This site on a periplasmic protein from Nautiliaceae poses a problem of mixed chemistry. Its strands display leucines and isoleucines among threonines, a glutamine and charged side chains, so a binder has to cover nonpolar surface without leaving polar groups buried and unpaired.

Target sequence: MNKFFILFFPLFLFAEFWNFPHTIELKKDETINFDVYYLKKVYPLKLRWTLFINDILTVLYRYDDFPRQITLYKDPPLNTFKIPIAKIPEKYPYFYIEFKDFNGKIATFDIYLKNGAGVKVDYKGKK

Starting minibinder, 63 residues: ETYEELAKRAIQAVLEAGGLPIKIERFIEDDPEDFDIENLDADRLIVYYKDKNGLQPKYFDVN

In silico complex, binder last:
Amino acid sequence: MNKFFILFFPLFLFAEFWNFPHTIELKKDETINFDVYYLKKVYPLKLRWTLFINDILTVLYRYDDFPRQITLYKDPPLNTFKIPIAKIPEKYPYFYIEFKDFNGKIATFDIYLKNGAGVKVDYKGKK
Amino acid sequence: ETYEELAKRAIQAVLEAGGLPIKIERFIEDDPEDFDIENLDADRLIVYYKDKNGLQPKYFDVN
């Protein structure tokens, strides 16, 4: 346990930092939430899926102030997408997210963190 | 009509017209996009589909 510094930053006392790759499972009305720490700043990430129709999965996410709509299929190569954590440099950190399976109720994803040196990801839970 | 009901109606219409649905999106207004990912209320949806003329958009309004 961190001792004295936790008293100045109580949020770290209850943080759940993830290691990657990490598998997530989401029901249709669940939004998974993270705080992404990079270069002494914090960026909220929220992600959900909304529809699975005609073998098409729709995903909505918001990283910082930037919402996006993503279309995924079960079959490679259209089962993956990236979320950049930083715009530059040459080897920018990013999440690489792979849609793995849909069972009629739950979508399963594998999340990878690429070029993740200096990135911490605090899992905030599902809504 | 819910977002899911609109999406189902839209996909069915494209399939009945002989199109291959590729993508389904909420229609997002022109001004700076700051749509709420947790509020799915939308009055319009876009289906992108393929047919003999290539990739085509089709817009569907909520009933």

All structures and binding effects described here are computed, and none has been measured. Each candidate carries one mutation in the working design, the best binder so far, and is compared with it.

## Candidate 1: Lys23

Proline in place of Lys23 is expected to hurt badly. The lysine, in the binder's first strand, rests against target Thr71, whereas the mutant cannot be placed reliably. Proline lacks an amide hydrogen and restricts the backbone, so it probably distorts this strand. Lysine stays.

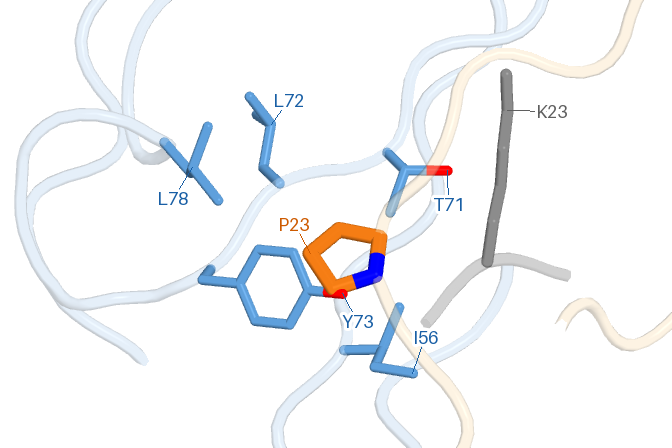
Proline (orange) in place of Lys23 (gray), laid onto the earlier pose, with target residues including Thr71 and Tyr73 in blue. Throughout, dashed lines are the polar contacts of just the one model drawn; the text counts only contacts that most of the models share.

## Candidate 2: Arg26

With tyrosine in place of Arg26, the design is expected to be a much stronger binder. On the first strand, arginine offers only a backbone hydrogen bond to target Gln69. Tyrosine keeps it, hydrogen-bonds to target Thr50 and lies against target Thr50, Leu51, Leu60 and Gln69. A ring tipped with a hydroxyl seems well matched to this partly polar patch.

Binder Ile24 and Glu33 also gain backbone hydrogen bonds, although binder Asp34 loses its salt bridge to target Arg62. This becomes the working design.

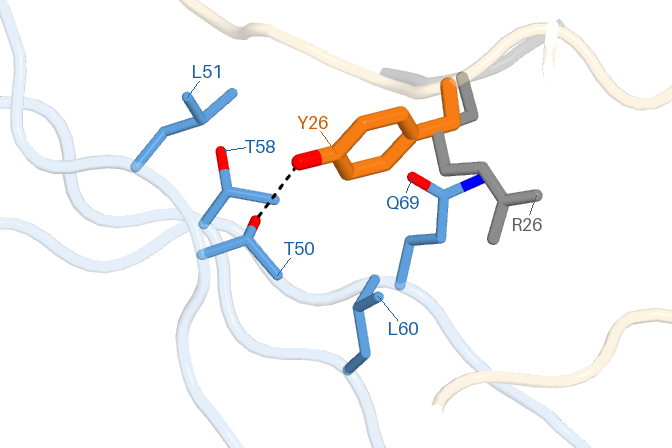
Tyrosine in place of Arg26, with target Thr50, Leu51, Thr58, Leu60 and Gln69.

## Candidate 3: Pro32

Leucine in place of Pro32 is expected to make little difference. The loop proline only grazes target Pro67, and leucine merely brushes target Pro67 and Arg68, probably burying too little surface to matter. Proline is retained.

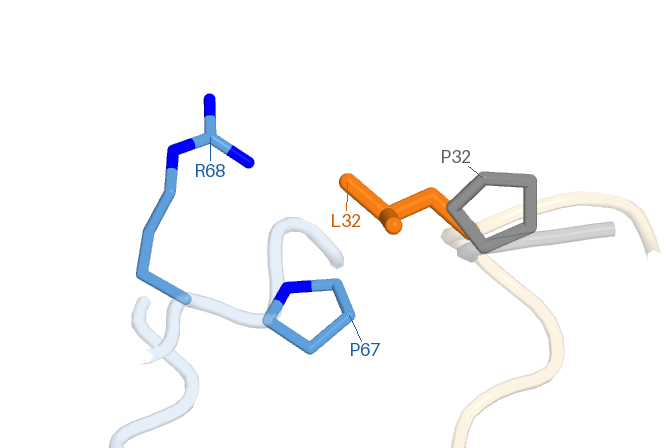
Leucine in place of Pro32, beside target Pro67 and Arg68.

## Candidate 4: Glu25

A much weaker binder is expected from proline in place of Glu25. Glutamate leans on target Gln69, but the mutant has no dependable binding arrangement. Proline may disturb the strand just where binder Tyr26 makes its backbone hydrogen bond. The mutation is dropped.

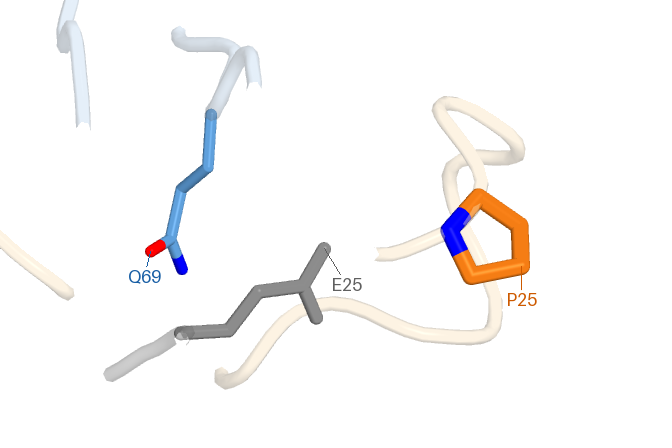
Proline in place of Glu25, laid onto the earlier pose, with target Gln69.

## Candidate 5: Ala7

Methionine in place of Ala7 is expected to hurt. From the first helix, alanine touches target Leu51, and methionine also reaches target Thr58 and Gln69. The binder shifts, gaining helix contacts but losing others, including the backbone hydrogen bond from its Ile22 to target Tyr73. The longer side chain apparently needs more room than is available, and alanine stays.

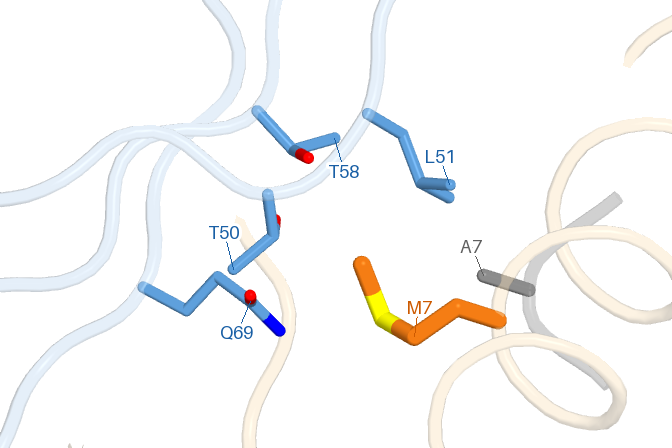
Methionine in place of Ala7, with the old binder laid onto the new pose near target Leu51, Thr58 and Gln69.

## Candidate 6: Glu4

Isoleucine in place of Glu4 is expected to give a far weaker binder. This helix glutamate forms a salt bridge with target Lys28, which isoleucine cannot replace, and no trustworthy complex emerges. The charge pair may help locate the helix. Glutamate is kept.

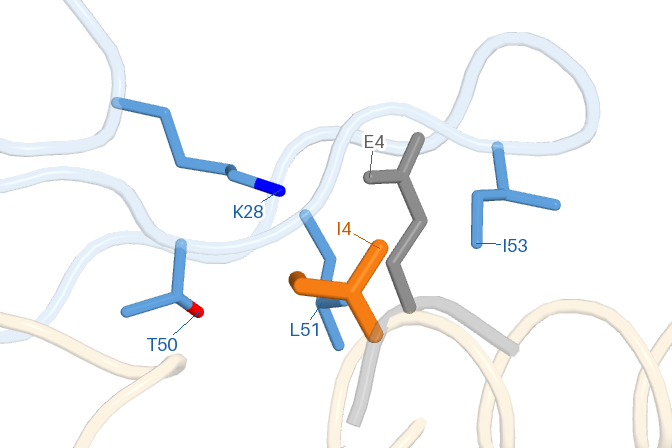
Isoleucine in place of Glu4, laid onto the earlier pose, with target Lys28, Thr50, Leu51 and Ile53.

## Candidate 7: Glu38

Tyrosine in place of Glu38 is expected to hurt severely. The loop glutamate touches target Thr31 and forms a salt bridge with target Lys46. Tyrosine touches both, reaches target Lys127 and hydrogen-bonds to target Asn33, yet these additions apparently cannot repay the lost charge pair. It is not adopted.

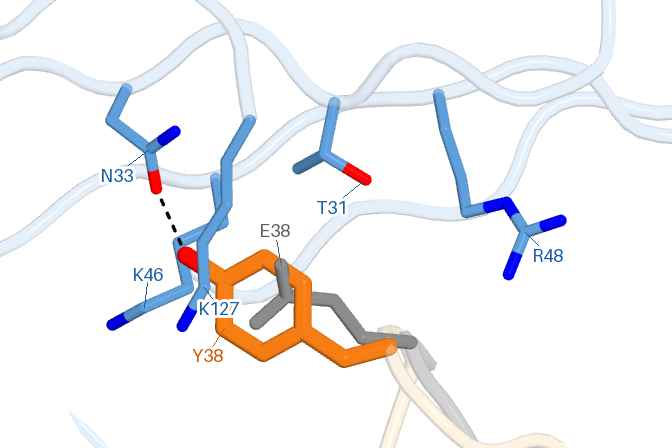
Tyrosine in place of Glu38, with target Thr31, Asn33, Lys46 and Lys127.

## Candidate 8: Glu38

With leucine in place of Glu38, a much weaker binder is again expected. Leucine still meets target Thr31 and gains a backbone hydrogen bond to target Arg48, but the salt bridge is gone. That both neutral replacements fare poorly suggests the charge matters, and glutamate remains.

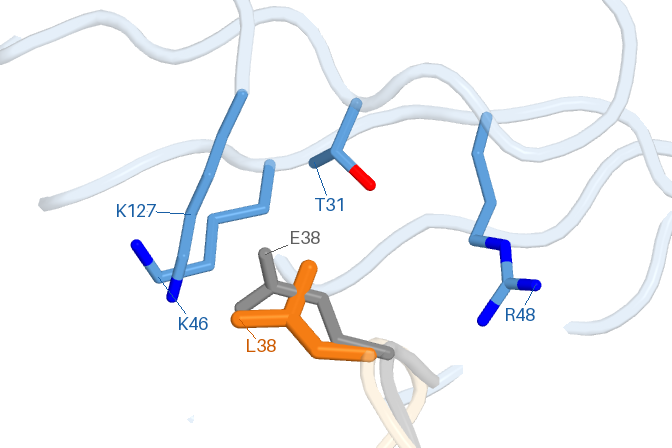
Leucine in place of Glu38, with target Thr31, Lys46 and Arg48.

## Candidate 9: Glu33

Alanine in place of Glu33 is expected to help. Either residue makes the same backbone hydrogen bond from the binder's loop to target Arg62, so the contacts do not explain the gain. One possibility is relief from repulsion by nearby target Asp65. Alanine joins Tyr26 in the working design.

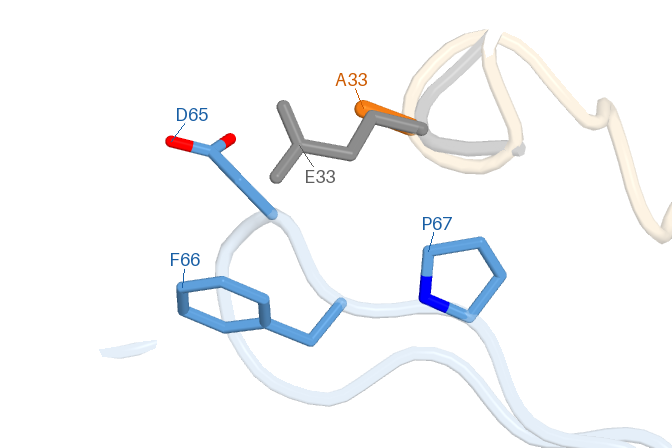
Alanine in place of Glu33, near target Asp65, Phe66 and Pro67.

## Candidate 10: Ala33

Lysine in place of Ala33 is expected to leave binding about the same. It preserves the backbone bond to target Arg62 and adds contact with target Asp65. Removing the acid may therefore matter more than which side chain replaces it. Alanine stays.

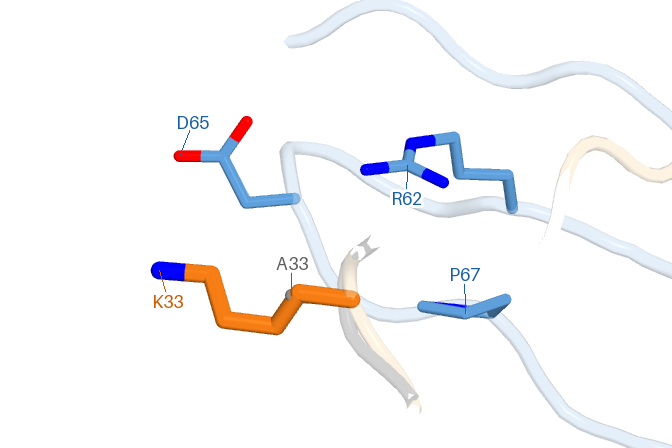
Lysine in place of Ala33, with target Arg62, Asp65 and Pro67.

## Candidate 11: Tyr26

Arginine in place of Tyr26, a return to the starting residue, is expected to hurt greatly. Only the backbone bond to target Gln69 survives at this position, and binder Ile24 loses its backbone bond to target Thr58. New helix contacts with target Thr50 and Leu51 seem a poor substitute, so tyrosine is kept.

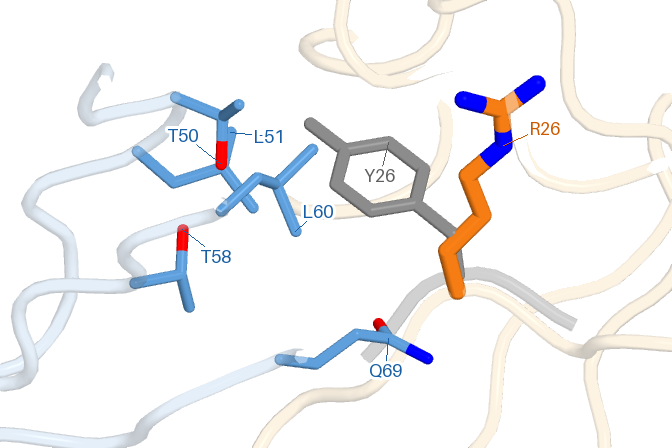
Arginine in place of Tyr26, with target Thr50, Leu51, Leu60 and Gln69.

## Candidate 12: Glu25

No clear change is expected from arginine in place of Glu25. Arginine keeps the contact with target Gln69 and adds a hydrogen bond to its backbone. The position appears to accept either charge, and the working design is unchanged.

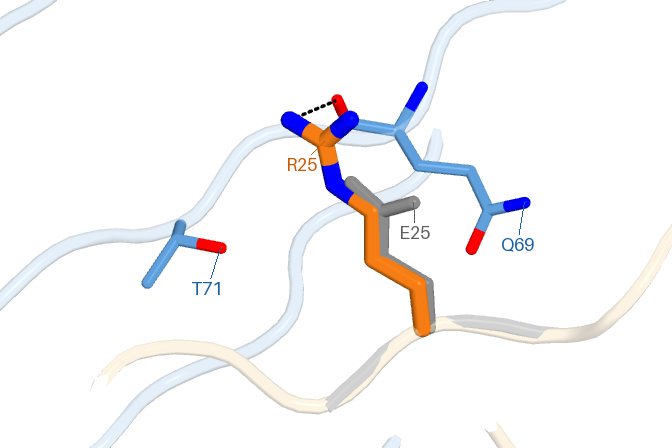
Arginine in place of Glu25, beside target Gln69 and Thr71.

## Candidate 13: Ile24

Histidine in place of Ile24 is expected to make a far weaker binder. The strand isoleucine sits against target Leu51 and has a backbone hydrogen bond to target Thr58. Histidine touches target Leu51 and Ile56 and trades that bond for a different one to the same threonine. A polar ring probably suits these nonpolar neighbours less well. Isoleucine remains.

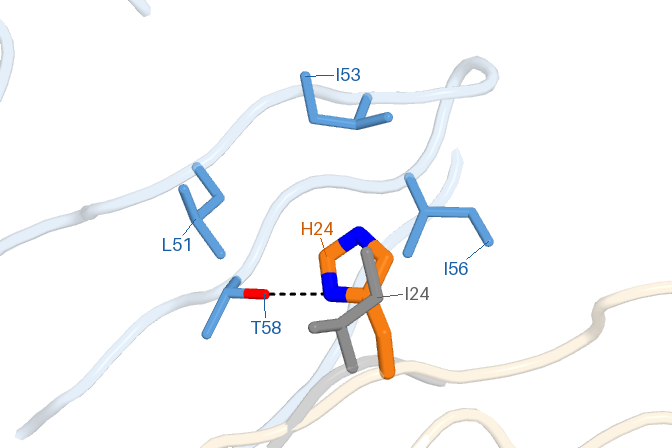
Histidine in place of Ile24, with target Leu51, Ile53, Ile56 and Thr58.

## Candidate 14: Leu40

Glutamine in place of Leu40 is expected to hurt considerably. The loop leucine meets target Leu60, while glutamine finds no lasting partner, and binder Glu25, Tyr26 and Phe35 each lose some packing. Leucine, which is retained, may brace the surrounding interface through its nonpolar contact.

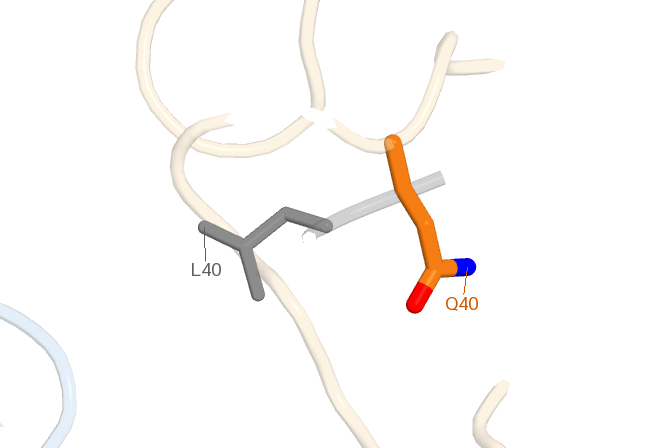
Glutamine in place of Leu40, with the old binder laid onto the new pose and no target residue near enough to draw.

## Candidate 15: Glu25

With tyrosine in place of Glu25, the design is expected to be a much weaker binder. Both side chains lie against target Gln69, so the contacts leave the loss unexplained. Glutamate stays.

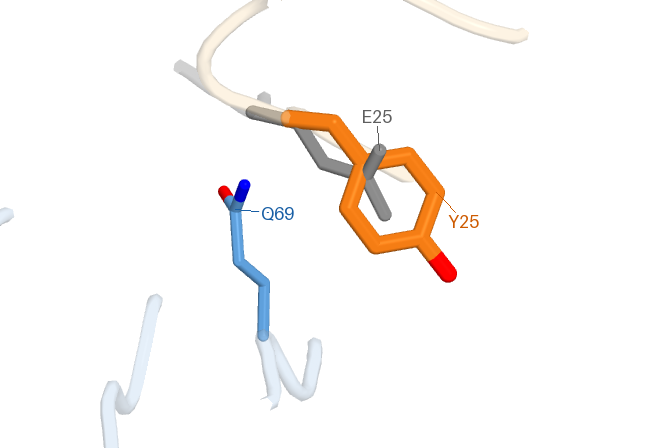
Tyrosine in place of Glu25, beside target Gln69.

## Candidate 16: Tyr26

Methionine in place of Tyr26 is expected to hurt badly. It holds the backbone bond to target Gln69 but reproduces neither the ring's packing nor the hydrogen bond to target Thr50. Nonpolar character alone seems insufficient, and the mutation is set aside.

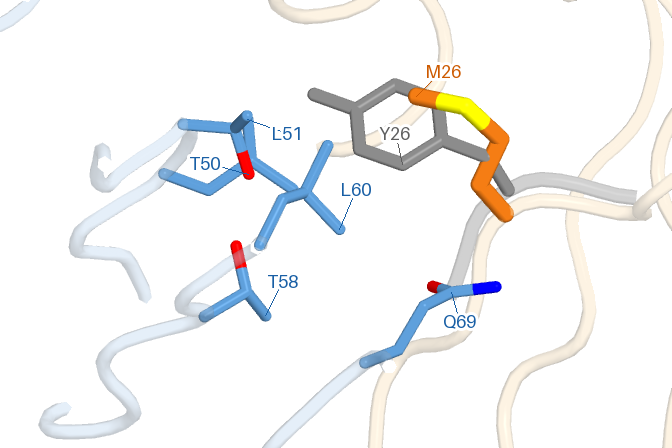
Methionine in place of Tyr26, with target Thr50, Leu51, Leu60 and Gln69.

## Candidate 17: Tyr26

Alanine in place of Tyr26 is expected to yield a far weaker binder. The backbone bond to target Gln69 persists, but the side-chain contacts vanish. As with arginine and methionine, binder Ile24 loses its bond to target Thr58, suggesting that tyrosine also seats the strand. Tyrosine stays.

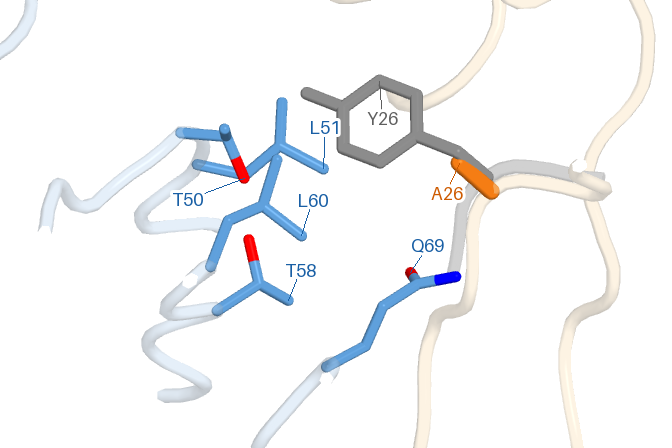
Alanine in place of Tyr26, with target Thr50, Leu51, Thr58, Leu60 and Gln69.

## Candidate 18: Phe35

Tryptophan in place of Phe35 is expected to hurt. Both loop residues contact target Pro67 and Gln69 and make a backbone bond to target Arg62, but only phenylalanine reaches target Leu60. The larger ring probably fits less snugly and is not carried forward.

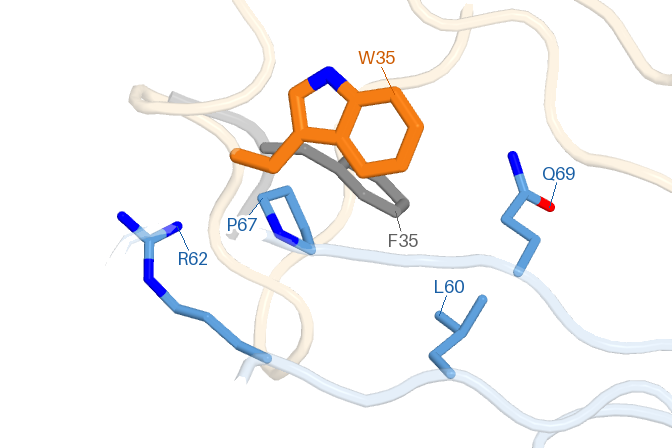
Tryptophan in place of Phe35, with target Leu60, Arg62, Pro67 and Gln69.

## Candidate 19: Ile22

Valine in place of Ile22 is expected to be roughly neutral. This strand position engages target Tyr73 through a backbone hydrogen bond, which the shorter side chain leaves intact. Isoleucine is kept.

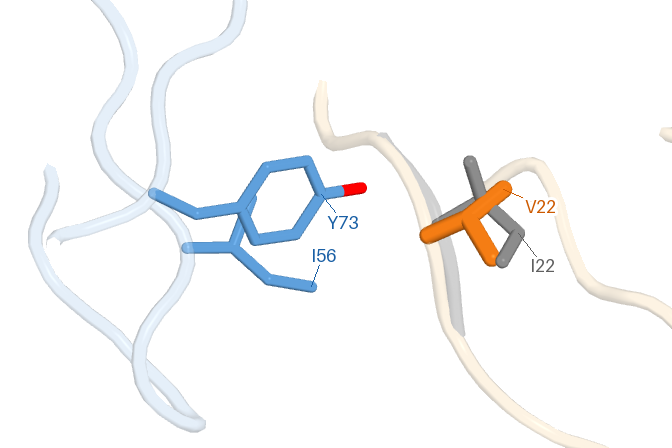
Valine in place of Ile22, near target Ile56 and Tyr73.

## The resulting design

The best design is candidate 9, with tyrosine in place of Arg26 and alanine in place of Glu33. It is expected to be a much stronger binder than the start, and its interface is predicted with confidence.

Final sequence: ETYEELAKRAIQAVLEAGGLPIKIEYFIEDDPADFDIENLDADRLIVYYKDKNGLQPKYFDVN

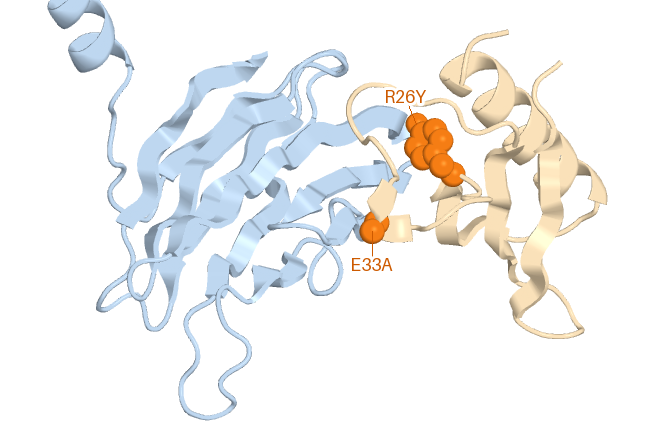
The final complex, with the target pale blue, the binder pale orange and the changed side chains as orange spheres.

## What this target wants

The predictions favor a binder whose strand and loop make backbone hydrogen bonds to the target while its side chains cover target Leu51 and Leu60. Binder Tyr26 is central, combining that packing with a hydrogen bond to target Thr50. Around it, the preferred binder residues are aliphatic Ile24 and Leu40, aromatic Phe35 and small Ala7. Acids at binder positions 4 and 38 pair with target Lys28 and Lys46. Binder Ile11 and Ile37 also contact the target but are untested.

Binder position 33 does better with alanine or lysine than with glutamate, and there is room for valine at 22, arginine at 25 and leucine at 32. The predictions argue against proline in the binding strand, tyrosine at 25, extra bulk at 7 or 35, polar replacements at 24 or 40, and giving up either lysine salt bridge for more packing.